# Designing a minibinder against ribonuclease H

Target, ribonuclease H: MRKLWTDGSASPNPGPGGFSVIEDKKPVAMGREDLTTNIRMEGSAILEALKVLAGEEAEIWTDSEFWINVLTKWAPSWEKNGWKKKSGPIKNLSLVKKVFKAYREANAKLVWVRGHNGTTENELADEWANKAREKTSFPGLEILTVKTSEE

Starting binder: QEEYAKSLSTDELKIFIKKSENAIKARRVMIAEYKGKDPKGAGKSEDNLAMYLEDLAALKAELARRQ

Structure prediction before any mutation:
Amino acid sequence: MRKLWTDGSASPNPGPGGFSVIEDKKPVAMGREDLTTNIRMEGSAILEALKVLAGEEAEIWTDSEFWINVLTKWAPSWEKNGWKKKSGPIKNLSLVKKVFKAYREANAKLVWVRGHNGTTENELADEWANKAREKTSFPGLEILTVKTSEE
Amino acid sequence: QEEYAKSLSTDELKIFIKKSENAIKARRVMIAEYKGKDPKGAGKSEDNLAMYLEDLAALKAELARRQ
């Protein structure tokens, strides 16, 4: 079974951001956006991991409690309720819809890992997310330029 | 969040409220410890704090509605 580790961040937050997908202790995807947030880059990492897997059975490891809650609890309920909530608009709605659709159609499960005190692979995902933000690519791998802001 | 809270049993609501309160307390401690030392860790902890505060509000509102 394939295992992909994901991470993303913006520094400052909001600000320039990057994300990475790690498999077998090497990046298999990297991306960035000039003006973004931690949450949007974490979600972009998961989305790209799902694209890399192309329907293959796998585990996607993340330290994003937000995206685990969104994908397994809240997005199913929001979809049933017409993509709205009483407390205000759903932030990052366009990205939420994209990631949820990809996740729902995938054959992957999310696994949570504690950030900053997790496995070597989670630390590599953090490292290569930072390198993506700074436009430093892994040899032979292009840094994707993504657009996650509401349009 | 509100709709998800409505799907839970009253016992589940009480458990998740306690878990959210503990998570909020832990995140406030982490933010204080990371301040000035680990801005990235602080930022992610602030995102989690905001999320748990919103989740807790929805859970408490649903429990109160059931009276």
């Amino acid at each position: 079974m394939r295992k992909l580790w994901t991470d993303g961040s913006a520094s400052p937050n909001p600000g320039p951001g990057g994300f990475s997908v790690i498999e077998d202790k090497k990046p298999v995807a990297m991306g960035r956006e000039d003006l973004t947030t931690n949450i949007r880059m974490e979600g972009s990492a998961i989305l790209e991991a799902l694209k890399v897997l192309a329907g293959e059975e796998a585990e996607i490891w993340t330290d994003s409690e937000f995206w685990i809650n969104v994908l397994t609890k809240w997005a199913p309920s929001w979809e049933k309720n017409g993509w709205k909530k009483k407390s205000g608009p759903i932030k990052n709605l366009s990205l939420v819809k994209k990631v949820f659709k990809a996740y729902r159609e995938a054959n992957a499960k999310l696994v949570w890992v504690r950030g900053h005190n997790g496995t070597t692979e989670n630390e590599l995902a953090d490292e290569w997310a930072n390198k993506a933000r700074e436009k430093t690519s892994f040899p032979g791998l292009e840094i994707l330029t993504v657009k996650t802001s509401e349009e | 969040q509100e709709e998800y809270a409505k799907s839970l049993s009253t016992d589940e609501l009480k458990i998740f409220i306690k878990k959210s309160e503990n998570a909020i307390k832990a995140r406030r401690v982490m933010i204080a410890e990371y301040k000035g030392k680990d801005p990235k860790g602080a930022g992610k902890s602030e995102d989690n704090l905001a999320m748990y505060l919103e989740d807790l509000a929805a859970l408490k509102a649903e429990l109160a509605r059931r009276q």

All structures and outcomes here are computational predictions, and none has been tested by experiment.

## 1. G43S

What happens when G43, in the binder's third helix, becomes serine?

Result: G43S is predicted to bind far better than the starting design. The glycine only grazes target N38, whereas the serine hydrogen-bonds to it, which probably helps anchor the helix. Elsewhere, binder Q1 gains a hydrogen bond to target K85 and binder K44 settles against target N38, while binder E3 leaves target S77. This mutant becomes the incumbent, the design on which the next is built and against which it is judged.

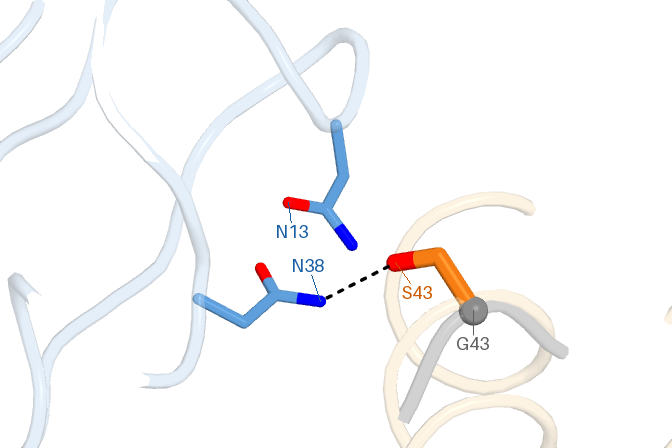
G43S beside target N13 and N38, with the old side chain gray, the new one orange and target residues blue. Here and below, any dashes link polar atoms that lie close in one sampled model; only those that persist from model to model count as bonds in the text.

## 2. G41M

How does methionine fare at nearby binder position 41?

Result: Predicted binding is far weaker with G41M. The methionine rests against target G115 and H116, where glycine only brushed H116. However, binder Q1, E2 and K44 lose contacts with target K85, K86 and N38, respectively. Those losses may outweigh the new packing in this design, though the local contacts do not explain why they occur. The incumbent stays.

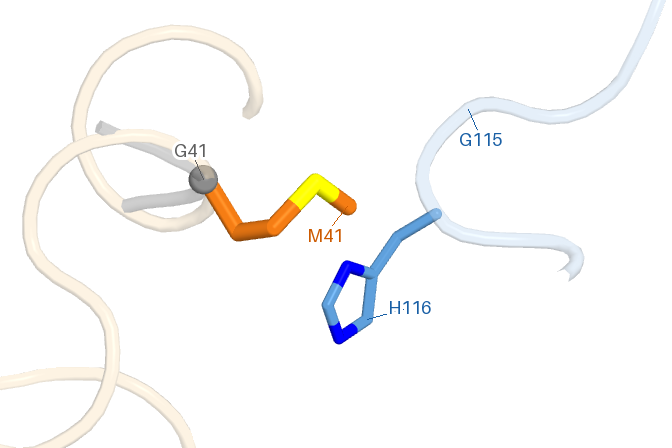
G41M with target G115 and H116.

## 3. F16E/R27K

What follows from two substitutions in the binder's second helix?

Result: F16E/R27K brings a predicted gain. Binder F16 had no lasting contact with the target, but E16 forms a salt bridge with target K73. Binder K27 keeps the bridge that arginine made to target E65, while binder K44 loses its bridge to target D63. The added charge pair is a plausible cause, although neither substitution is tested alone. Both join the incumbent.

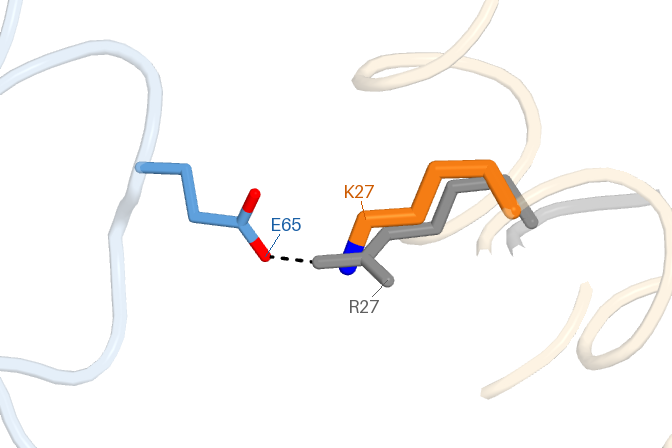
R27K with target E65.

## 4. M51Y

What does an aromatic ring do at position 51 of the binder's third helix?

Result: M51Y is predicted to weaken binding greatly. The methionine lies against target E65, F66 and W74, and tyrosine keeps only the last two. Binder N48 also loses its hold on target E65, and binder Y4 parts from target W74. New contacts elsewhere, including a restored bridge from binder K44 to target D63, do not make up the difference. A flexible chain probably fits here better than a broad, rigid ring. The incumbent keeps M51.

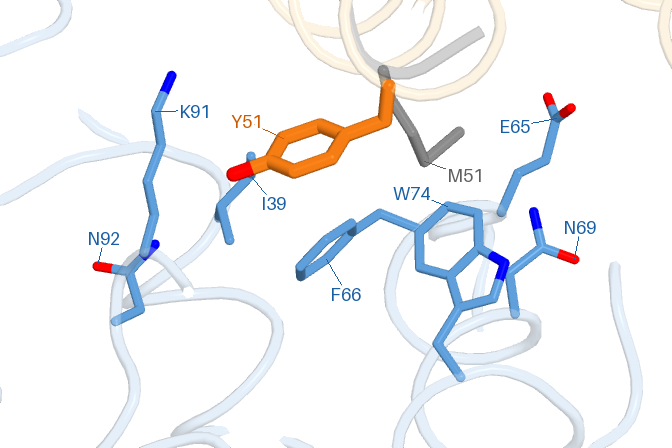
M51Y among target residues including E65, F66 and W74.

## 5. D38E/D55F

What if one binder aspartate is lengthened and another made aromatic?

Result: D38E/D55F leaves predicted binding about the same. In the loop before the binder's third helix, D38 hydrogen-bonds to target H116, which E38 only skims. Within that helix, F55 leans on target W74 as the aspartate did, so the ring finds no new partner. Neither substitution is kept.

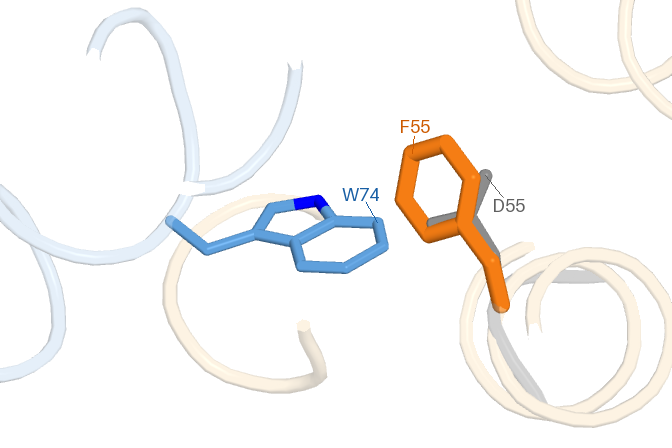
D55F with target W74.

## 6. E2L/E16R

How does the binder respond when two glutamates become leucine and arginine?

Result: E2L/E16R is a large predicted loss. The mutant cannot be placed reliably on the target, so its contacts are unknown. In the incumbent, E2 in the first helix lies against target K86 and hydrogen-bonds to target S87, while binder E16 pairs with target K73. A leucine side chain cannot form those hydrogen bonds, and arginine may repel the lysine, but their effects cannot be separated. The incumbent stands.

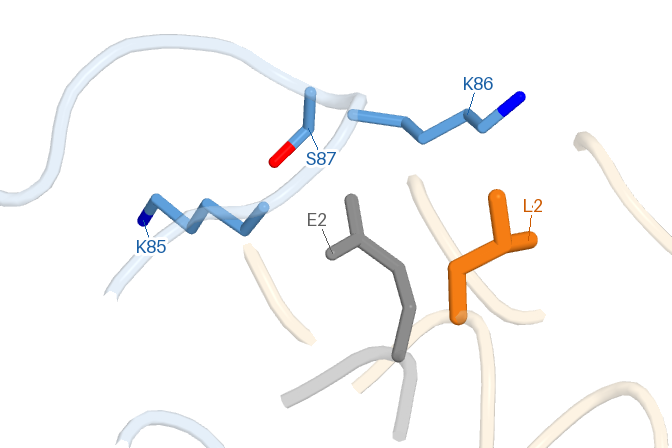
E2L with target K85, K86 and S87.

## 7. S7T/S20A

What comes of replacing a serine in each of the binder's first two helices?

Result: S7T/S20A is predicted to strengthen binding. Neither serine had a persistent target contact. Binder T7 now just reaches target S77, and binder A20 still has no partner, so the contacts do not explain the gain. Alanine favors helices and might steady the fold, but neither substitution can be credited alone. Both are carried forward.

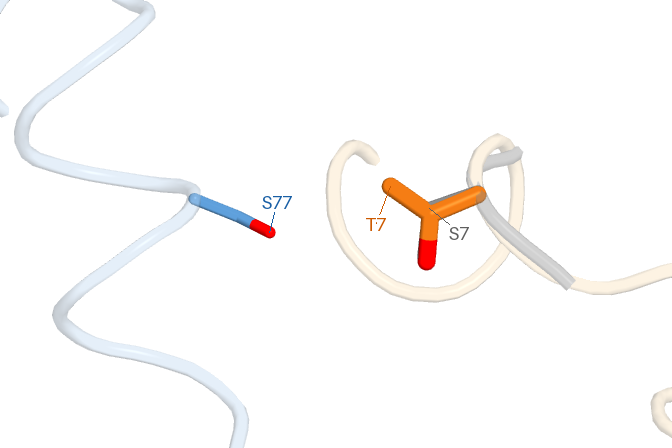
S7T with target S77.

## 8. E3R/E16D

What is the effect of reversing the charge at binder position 3 and shortening the acid at 16?

Result: The E3R/E16D mutant is predicted to bind worse. Binder R3 keeps the glutamate's packing against target N81 and adds a hydrogen bond to it. Binder D16, however, loses the salt bridge to target K73, perhaps because aspartate is too short to reach. Binder E2 also loses a hydrogen bond to the backbone of target K86. The incumbent is unchanged.

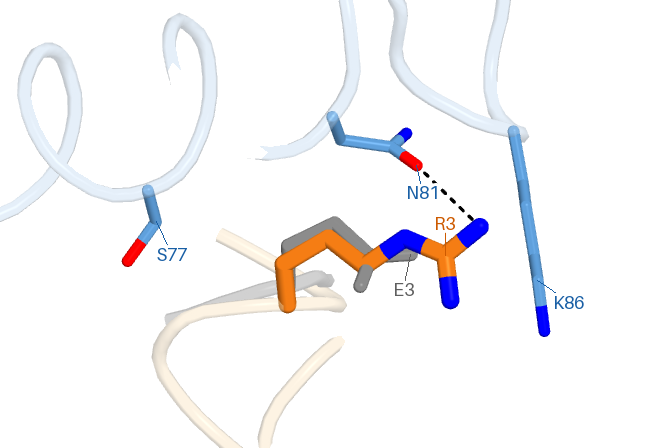
E3R with target S77, N81 and K86.

## 9. D38W/D47Y

How do large aromatic residues fare in place of binder D38 and D47?

Result: D38W/D47Y is predicted to be severely damaging, and no dependable binding arrangement emerges. In the incumbent, D47 in the third helix hydrogen-bonds to target N13 and N38 and sits against target I39, while binder D38 bonds to target H116. Bulky rings may crowd these polar sites, though either substitution could be responsible. Both are dropped.

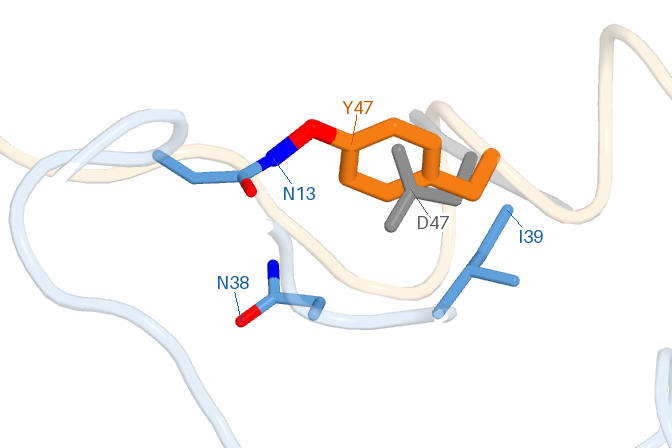
D47Y with target N13, N38 and I39.

## 10. D38N/D55Y

What about an amide at binder position 38, together with tyrosine at 55?

Result: D38N/D55Y is predicted to be tolerated, with no clear gain. Binder N38 gives up the hydrogen bond to target H116 and retains only a glancing contact. Binder Y55 takes over the packing against target W74. As in mutant 5, the bond to H116 appears dispensable. The incumbent remains.

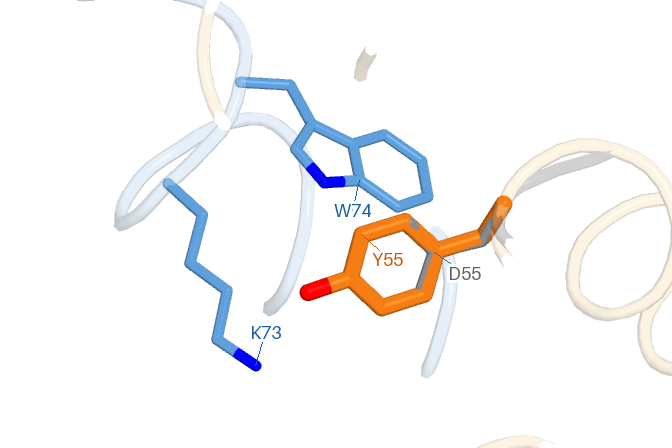
D55Y with target K73 and W74.

## 11. Q1M/D55Y

What if the same tyrosine is paired with methionine at the binder's N-terminus?

Result: Predicted binding hardly changes with Q1M/D55Y. Both positions lie against target W74 before and after. The hydrogen bond from binder Q1 to target K85 disappears, as does that from binder E2 to the backbone of target K86. More hydrophobic surface beside W74 might offset these losses, or the bonds may count for little. The mutant is set aside.

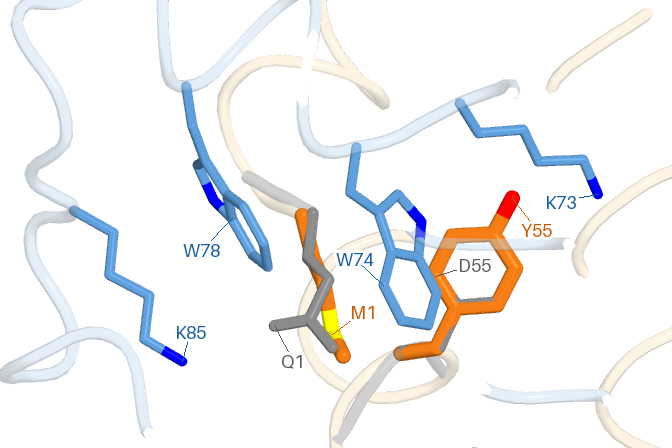
Q1M and D55Y with target K73, W74, W78 and K85.

## 12. K6V/G41M

How does G41M behave alongside a valine in the binder's first helix?

Result: K6V/G41M is predicted to bind about as well as the incumbent. Valine removes the positive charge that binder K6 held near target K86, but makes no lasting contact itself. Binder M41 presses against target H116, and binder E3 gains contacts with target W78 and K85. These changes look favorable, and the contacts do not explain why no gain follows. Neither substitution is adopted.

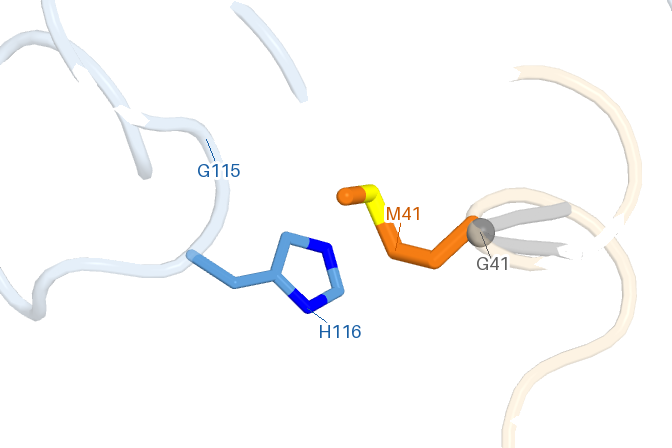
G41M with target G115 and H116.

## 13. K44Q

What happens when K44, in the binder's third helix, becomes a neutral amide?

Result: A large predicted loss follows from K44Q. The lysine forms salt bridges with target D7 and E42, hydrogen-bonds to the backbone of target G8, and lies along target S9 and N38. Glutamine offers only hydrogen bonds to target E42 and D63. Binder K40 picks up the D7 and G8 contacts, but more distant ones break, including the bridge from binder E16 to target K73. This acidic cluster seems to need a positive charge delivered from position 44. The incumbent keeps its lysine.

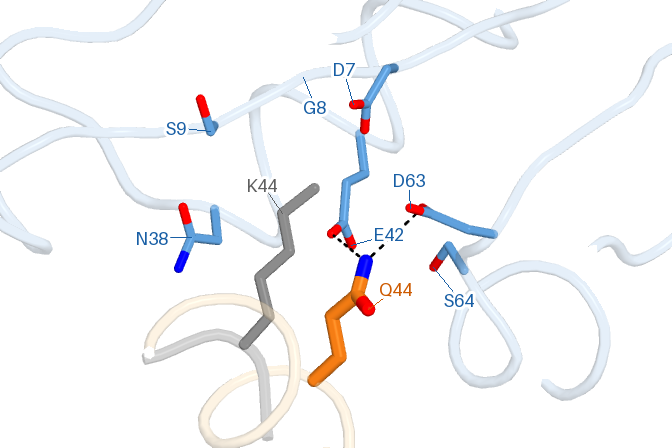
K44Q among target residues including D7, G8, E42 and D63.

## 14. G41M

What does G41M do alone in the present incumbent?

Result: This time G41M is predicted to be neutral. Methionine again turns a faint contact with target H116 into packing, now without the losses elsewhere seen in mutant 2. The incumbent has since acquired F16E/R27K and S7T/S20A, so the effect of this substitution apparently depends on the rest of the binder. G41 stays.

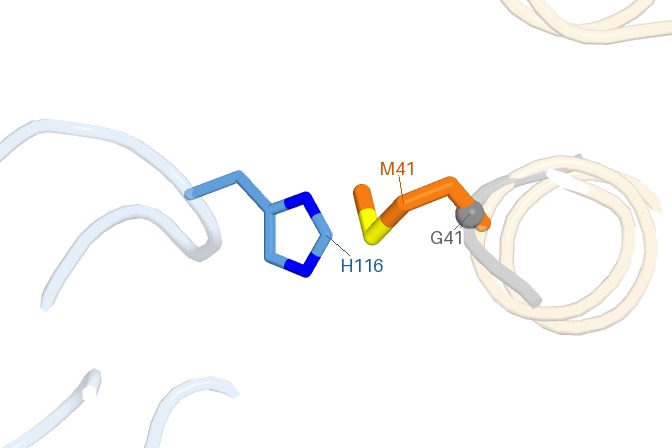
G41M with target H116.

## 15. E2D/G41E

What results from a shorter acid at binder position 2 and a new one at 41?

Result: E2D/G41E makes little difference to predicted binding. Binder D2 keeps the contacts with target K85 and K86 but loses the hydrogen bonds to target S87. Binder E41 gains packing and a hydrogen bond with target H116, yet brings its negative charge near target D126. Binder D47 also comes away from target I39. The gains and losses may cancel, and the incumbent holds.

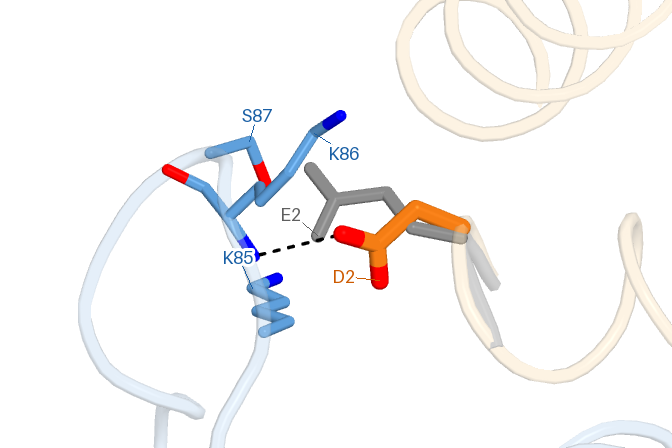
E2D with target K85, K86 and S87.

## 16. Q1M/T7H

How does Q1M fare with histidine at binder position 7?

Result: Predicted binding is weaker for Q1M/T7H. As in mutant 11, binder M1 stays against target W74 while the hydrogen bonds to target K85 and the K86 backbone vanish. Binder H7 also lacks the threonine's light touch on target S77. The comparison casts suspicion on T7H, but mutant 11 also carried D55Y, so the cause is not isolated. Neither substitution is kept.

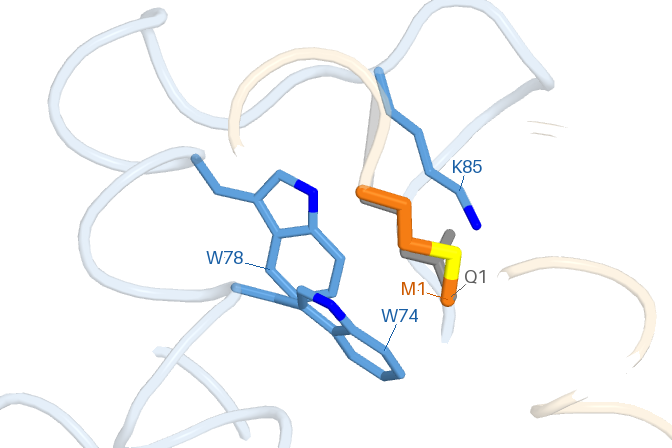
Q1M with target W74, W78 and K85.

## 17. E2L/K27L

What if leucine replaces a charged residue in each of the binder's first two helices?

Result: E2L/K27L is predicted to bind far worse. Binder L2 loses the glutamate's hold on target K85, K86 and S87, and binder L27 cannot form the salt bridge to target E65. The binder shifts position, separating its E16 from target K73 and removing the packing of its N48 and Y52 against target E65. One or both of the replaced residues probably help keep it aligned. The incumbent stands.

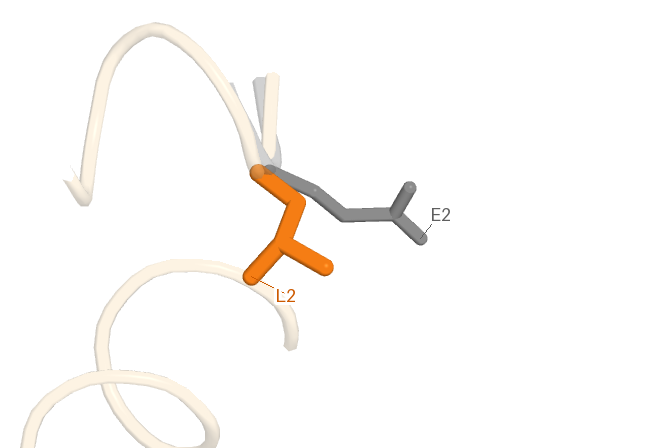
E2L, with the old binder superimposed on the new pose and no target residue near enough to draw.

## 18. Y4K/K27Q

What do lysine at binder position 4 and glutamine at 27 do together?

Result: Y4K/K27Q is predicted to weaken binding. Binder Y4 lies against both target K73 and W74, whereas K4 keeps only W74, perhaps because it shares the charge of K73. Binder Q27 reduces the salt bridge with target E65 to a passing contact. Either loss could account for the outcome, and the incumbent is retained.

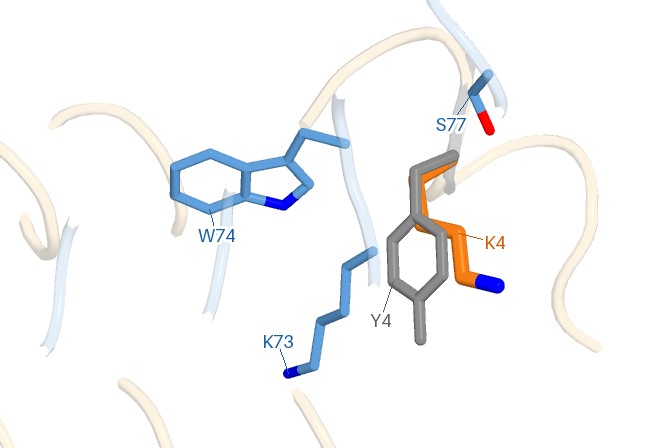
Y4K with target K73, W74 and S77.

## The final design and what the target wants

The best design overall is the last incumbent, S7T/F16E/S20A/R27K/G43S, which is predicted to bind far better than the starting binder.

Final binder: QEEYAKTLSTDELKIEIKKAENAIKAKRVMIAEYKGKDPKGASKSEDNLAMYLEDLAALKAELARRQ

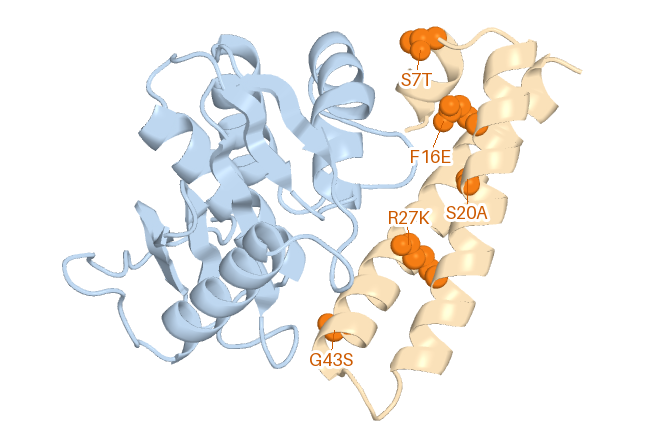
The whole final complex, with the target pale blue, the binder pale orange and side chains that differ from the start as orange spheres.

The predictions favor an interface built around the binder's third helix. Single substitutions give the clearest evidence: a small hydrogen-bonding serine at 43 beside target N13 and N38, a positive lysine at 44 for target D7 and E42, and a flexible methionine at 51 against target E65, F66 and W74. Binder K40, N48, Y52 and E54 also make polar contacts, but no mutant varies them.

Paired substitutions suggest, less firmly, that the binder should carry aspartate at 47 for target N13 and N38, an acid at 2 for the target's K85–S87 loop, and tyrosine at 4 against target K73 and W74. They also point to glutamate at 16 opposite target K73 and a positive charge at 27 opposite target E65. Binder T7 and A20 are favored together, for reasons the contacts leave open.

The predictions argue against neutralizing binder K44, placing tyrosine at 51, putting bulky rings at 38 and 47 together, or stripping the charge pairs from the second helix. Modest changes at 38 and aromatic residues at 55 appear tolerated without benefit, and methionine at 41 is neutral at best, so added bulk alone brings no predicted gain.